The target, the flagellar protein FliJ from Jeongeupia: MAKFRFEFLLEMAQEARERAVAAMSEAQAAEQGARDRLAQIRHYADEYRQRLTRSAQAGITVVQFRDYQLFLGKLDDATKQQAAEVARLAGETEAALARFAECEKKLKAYEALKTRHASQQSKLELAREQKLLDEFNSRRR

The starting minibinder, 74 residues long: EEEDDDDDDDDEEIASSMLSFLASIASSGADGDDAFLISLFLSLISDDSDDFSDPAIVPFLAFFIEFLRRSRRR

Modelled complex:
Amino acid sequence: MAKFRFEFLLEMAQEARERAVAAMSEAQAAEQGARDRLAQIRHYADEYRQRLTRSAQAGITVVQFRDYQLFLGKLDDATKQQAAEVARLAGETEAALARFAECEKKLKAYEALKTRHASQQSKLELAREQKLLDEFNSRRR
Amino acid sequence: EEEDDDDDDDDEEIASSMLSFLASIASSGADGDDAFLISLFLSLISDDSDDFSDPAIVPFLAFFIEFLRRSRRR
């Protein structure tokens, strides 16, 4: 059987695809961790806002209300920072997905070349067998 | 020192006790989620003066500790 000239490149494309899968998995895990942290901050902030509302309805001093509002502002800033981190990591996940798609496209291109090469070898072998059969039949007569 | 000033001193002791408790949880190898929230909360209550003895932080500490306890109950 004739050698497929790009077998080494096919193996390299397979390895690149596997590395892209691993990078994608890491990016997805990092993004999920950041989303969990954001959810924790948001849950705490939500309960904190509810406490402020109840305290204000029950009556608090102007100083107490101001202290609550200042802390809520700091908490909102921390929420924004964590949301930006989630967005950054989501961008890295999208980049990893795009790289995987590129690797998959290259691998499929090399697989198609290998399939075409195998088909051409089968055609040549079949033509050779038909030629030998034709020569055999001719000789008998 | 008379009892009419003792409320501020008691709040400082309560705040210091609560801060020690939170530091102990963070040090003892609590899961990353608890350590993250404790670290975040401590950084938020630490302003430019960096004084944890201010009794105004006691309500924030009490609420945060109760929130952590609710988060751990499953």

The site is a helical surface where the target's I41, Y44, Y48, F71 and L75 lie among polar residues such as Q40, H43, E47 and R51. The binder meets it with its second and third helices, largely through phenylalanines and leucines. No experiments stand behind these results: every structure and outcome is a computed prediction.

## Step 1: F63P and F67V

Does F63P with F67V raise affinity, lower it or leave it alone? It sharply lowers predicted affinity. On helix 3, the binder's F63 lies against target Y44, E47, Y48 and R51, and its F67 against target H43, Y44 and E47. The variant cannot be placed reliably. Lost aromatic surface and a proline-distorted helix are both plausible causes, and neither mutation is kept.

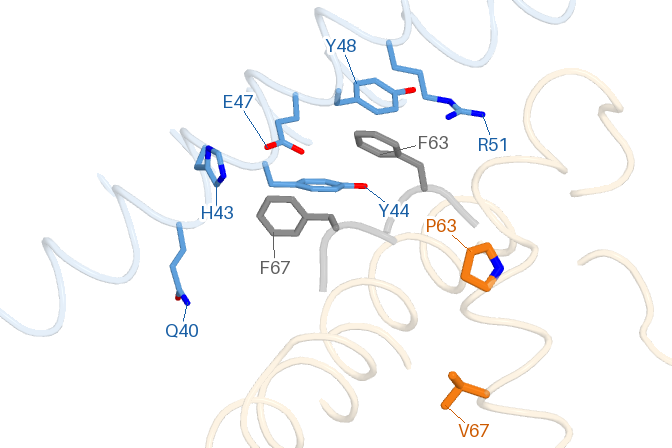
F63P and F67V laid onto the earlier pose, with old side chains gray, new ones orange, and target residues, including Y44, E47 and Y48, blue. Each close-up shows one of several predicted models, with close polar atoms joined by dashes; a bond that most other predictions lack is treated as absent in the text.

## Step 2: D33A

What happens to binding with D33A? It is predicted to fall steeply. The binder's D33, on helix 2, rests against target Q40, and with alanine no dependable pose emerges. That modest contact hardly explains so large a loss. D33 stays.

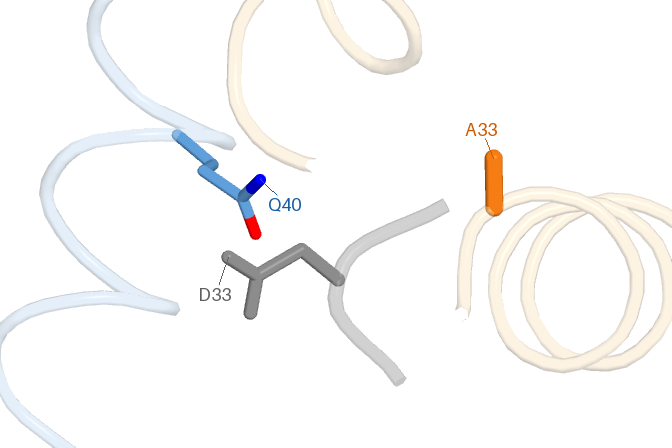
D33A laid onto the earlier pose, beside target Q40.

## Step 3: L44V

Is the binder improved by L44V? It appears not; predicted binding worsens. From helix 2, the leucine reaches target F71, K74 and L75, while the variant's placement is uncertain. Valine is shorter and less suited to helices, so it may fill this space poorly. Leucine stays.

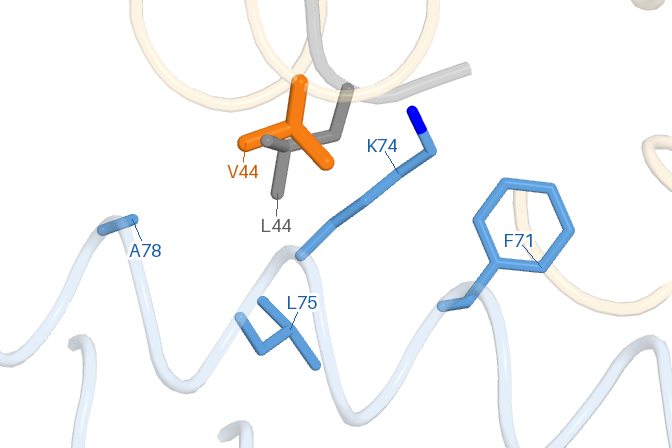
L44V with target F71, K74, L75 and A78.

## Step 4: A56S

Is A56S helpful, harmful or neutral for affinity? Helpful, the prediction says, and it joins the best design so far. On helix 3, alanine only grazes target D67, and serine makes no lasting contact. Elsewhere, a backbone hydrogen bond appears between binder D33 and target Q40. A polar residue may suit position 56 better, but its own contacts do not explain the gain.

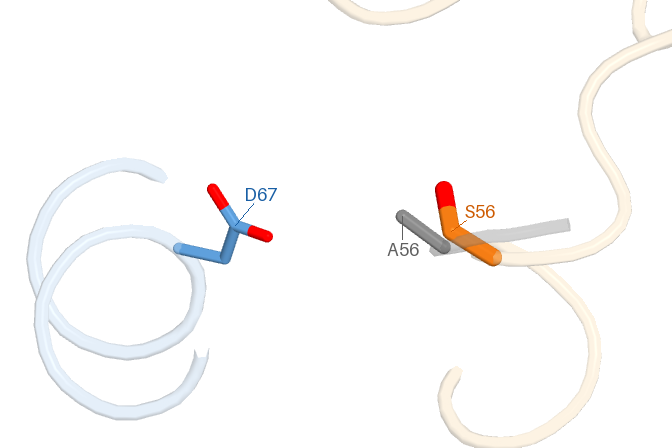
A56S with target D67.

## Step 5: F64L

How does binding respond to F64L? It is expected to drop, so phenylalanine stays. Either side chain reaches from helix 3 to target Y44, though a ring may fit the tyrosine better. Binder D33 also loses its backbone hydrogen bond with target Q40 and comes near the similarly charged target D36, which may add to the cost.

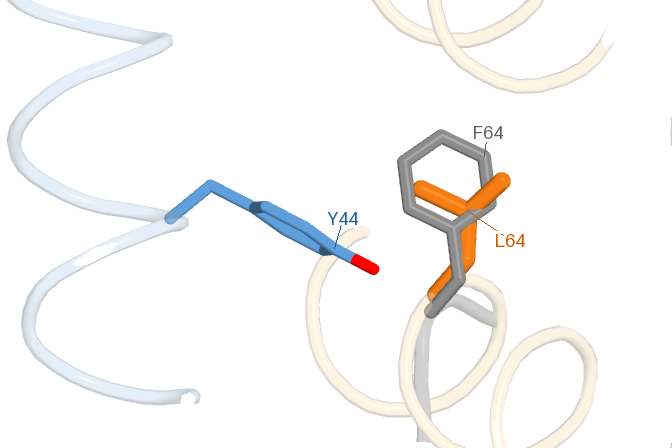
F64L with target Y44.

## Step 6: F60N and F67Y

Do F60N and F67Y improve the binder? It appears so; predicted binding rises, and both carry forward. On helix 3, F60 lies against target Y48, D67, Y68 and F71. Asparagine still touches Y48 and F71 and adds a hydrogen bond to Y48. The binder's new Y67 preserves the ring's packing against target H43, Y44 and E47 while hydrogen bonding to H43.

Binder S56 now meets target D67, although binder D54 brings a like charge close to that aspartate. This step cannot divide the credit between the mutations.

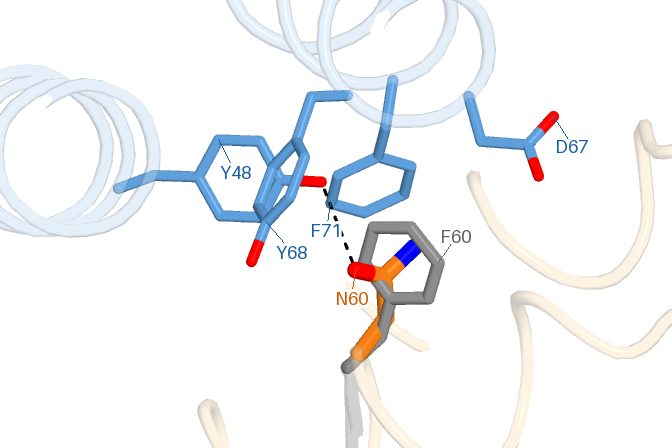
F60N with target Y48, D67, Y68 and F71.

## Step 7: F36T and Y67F

Does F36T with Y67F strengthen binding, weaken it or neither? It greatly weakens modelled binding and is discarded. The variant has no trustworthy pose. Threonine removes the helix 2 ring that covers target R37 and I41, and phenylalanine lacks the hydroxyl for bonding to target H43. Either loss could matter.

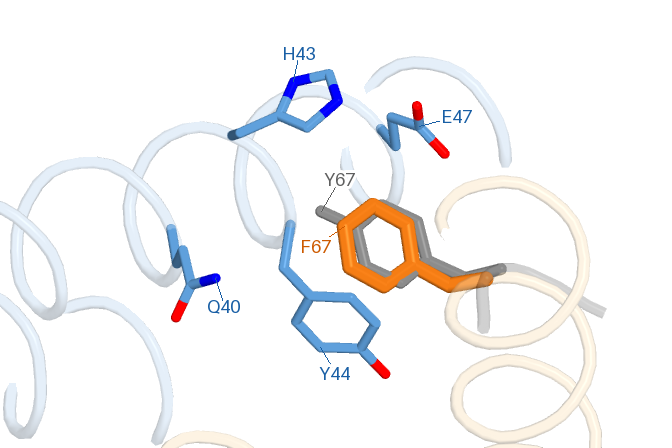
Y67F with target Q40, H43, Y44 and E47.

## Step 8: F63E

What does F63E do to binding? The prediction is a large drop, so F63 stays. Glutamate forms a salt bridge with target R51 but gives up the ring's packing across Y44, E47, Y48 and R51. The binder shifts: its F52 meets target F71, while its S56 and N60 leave target D67 and Y48, respectively. A charge pair seems a poor substitute for broad aromatic contact here.

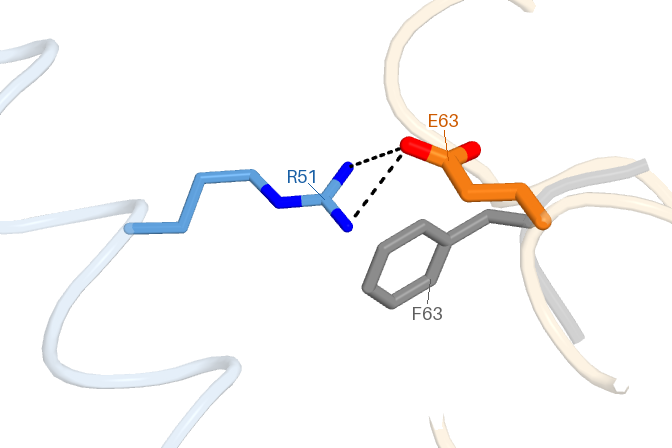
F63E beside target R51, with the old binder laid onto the new pose.

## Step 9: F64L and Y67F

Is the binder better with F64L and Y67F? It appears not; computed binding is much worse, and both are dropped. Both positions keep their packing partners, and binder L37 gains contact with target Y44. However, the hydrogen bond to target H43 disappears, and binder S56 leaves target D67. F64L alone costs less in step 5, suggesting that the tyrosine hydroxyl matters, though the backgrounds differ.

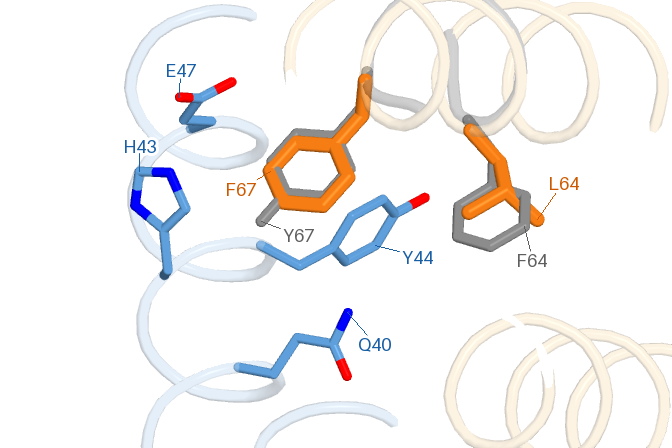
F64L and Y67F with target Q40, H43, Y44 and E47.

## Step 10: S27A

Is S27A favorable, unfavorable or neutral? It is predicted to be about neutral and is not adopted. Neither residue at this helix 1 position touches the target consistently, which probably explains the indifference.

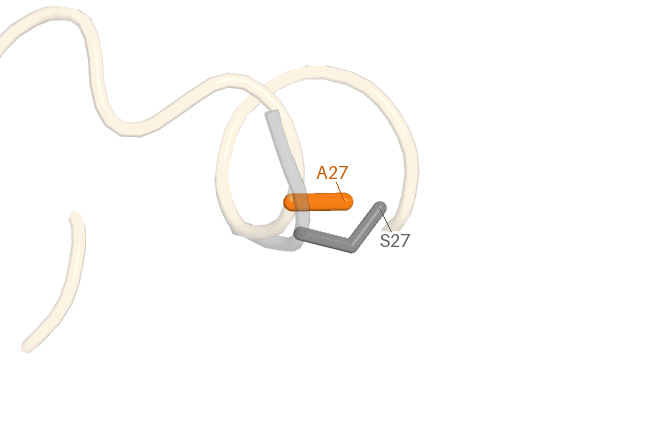
S27A, with no target residue close enough to draw.

## Step 11: N60I

What happens to binding with N60I? It is expected to stay roughly level, and N60 remains. Isoleucine keeps the contact with target F71 but loses both the packing and the hydrogen bond with target Y48. That bond therefore looks dispensable, perhaps because a nonpolar side chain against F71 compensates.

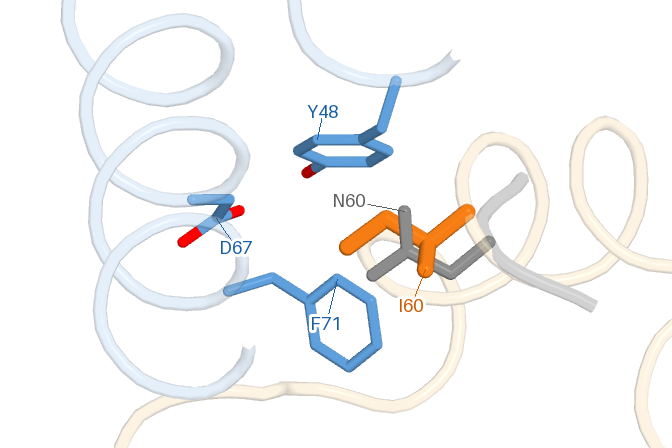
N60I with target Y48, D67 and F71.

## Step 12: S16A

Does S16A improve the binder? It appears not; predicted binding hardly moves, and serine stays. This helix 1 position has no persistent target contact either way. Binder D54 is no longer close to target D67, but easing that possible repulsion brings no evident benefit.

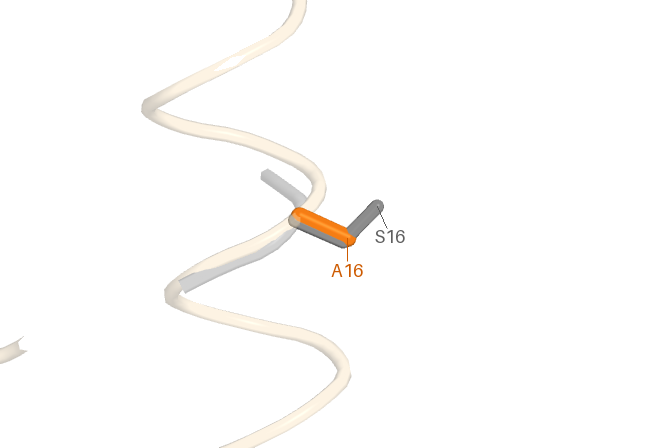
S16A, with no target residue near enough to show.

## Step 13: S56H

Does S56H enhance affinity, reduce it or neither? Neither, as modelled affinity is about the same, so S56 remains. Serine touches target D67, whereas histidine also hydrogen bonds to it and reaches target Q64. Meanwhile, binder N60 loses contact with target F71, possibly offsetting those gains.

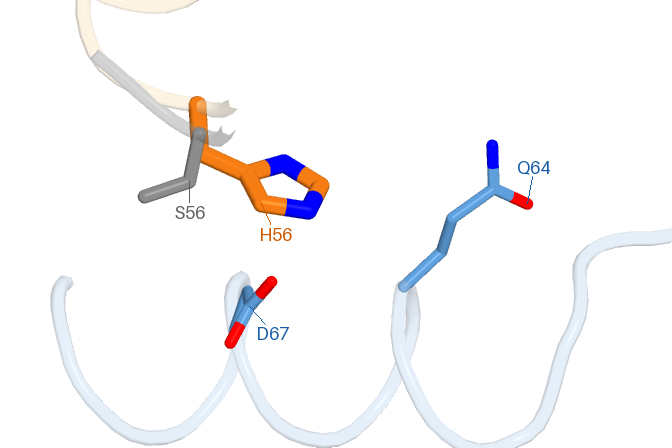
S56H with target Q64 and D67.

## Step 14: Y67V and R70L

How does binding fare with Y67V and R70L? It falls heavily in the prediction, and neither is kept. No reliable pose is found. On helix 3, valine removes the ring lying against target H43, Y44 and E47, along with its bond to H43, and leucine cannot reproduce R70's salt bridge to target E47. Their separate costs are unknown.

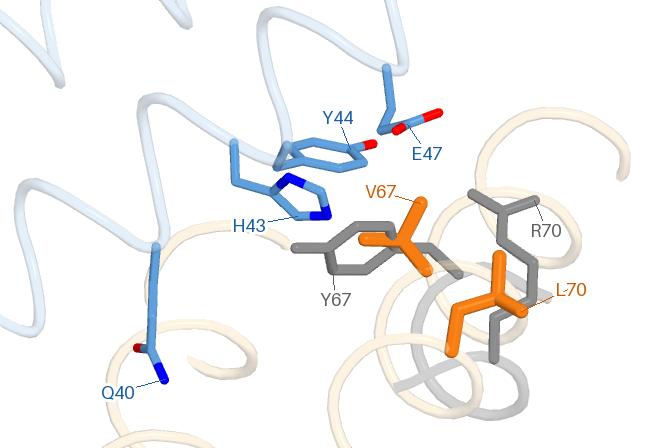
Y67V and R70L with target Q40, H43, Y44 and E47.

## Step 15: P59S

Is the binder improved by P59S? It appears so; predicted binding strengthens, and the mutation enters the best design so far. Proline on helix 3 only brushes target R51. Serine hydrogen bonds to it through both backbone and side chain, probably because its small, polar shape suits the arginine's hydrogen bond donors.

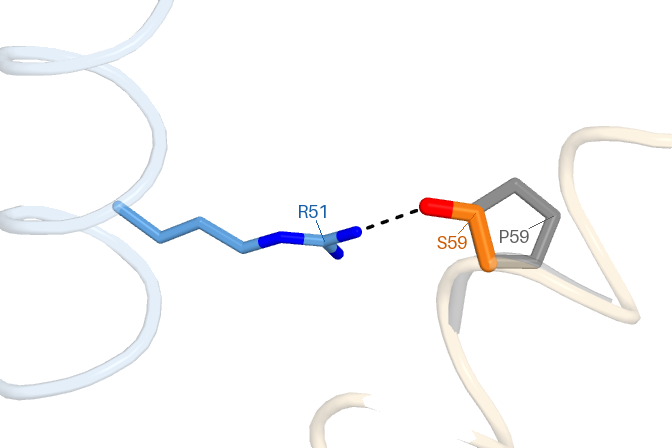
P59S with target R51.

## Step 16: F64L

With S59 in place, is F64L helpful, harmful or neutral? Harmful to predicted affinity, so F64 stays. Leucine still touches target Y44, but binder F41 loses its contact with that tyrosine. As in step 5, the ring may support the surrounding interface in a way leucine cannot.

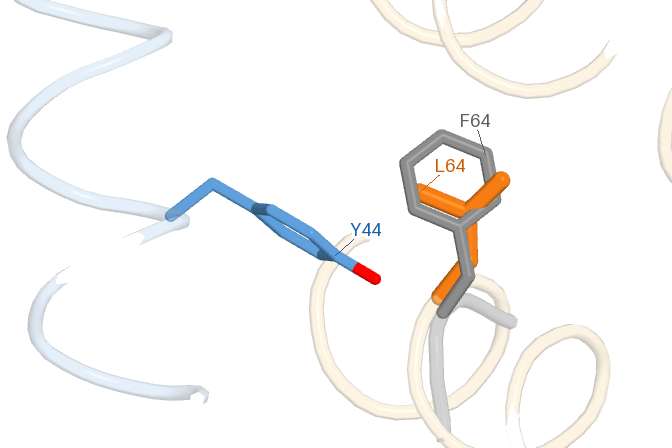
F64L beside target Y44.

## The resulting design

The best design overall carries A56S, P59S, F60N and F67Y: EEEDDDDDDDDEEIASSMLSFLASIASSGADGDDAFLISLFLSLISDDSDDFSDPSIVSNLAFFIEYLRRSRRR

It is predicted to bind far better than the starting design, with moderate confidence in the modelled interface.

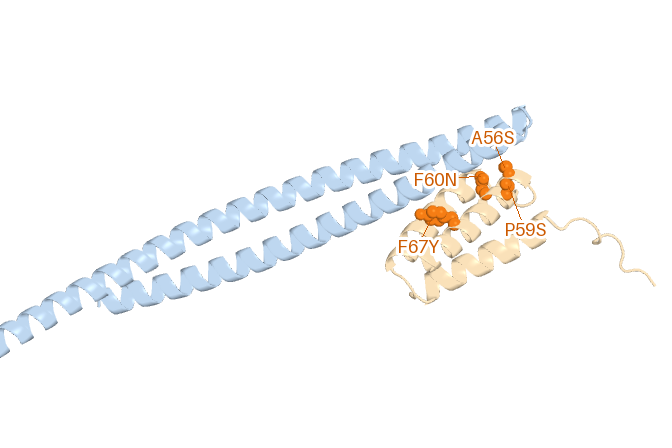
The whole final complex, with the target pale blue, the binder pale orange and side chains that differ from the start as orange spheres.

What does this target want from a binder? The predictions favor aromatic rings at binder positions 63, 64 and 67, gathered around target Y44, with tyrosine apparently preferred at 67 for its bond to target H43. Nearby, they favor serine at binder 59 facing target R51, and accept serine or histidine at 56 and asparagine or isoleucine at 60.

On helix 2, they favor keeping D33 by target Q40 and L44 against target F71, K74 and L75. Binder F36, L40, F41 and I45 supply further nonpolar packing, while binder D48 and R70 form salt bridges with target K74 and E47, though none of these is tested alone.

The predictions argue against alanine at binder 33, valine at 44, glutamate at 63 and leucine at 64. F36T, F63P, R70L and valine at 67 are also suspect, on the evidence of paired mutations only.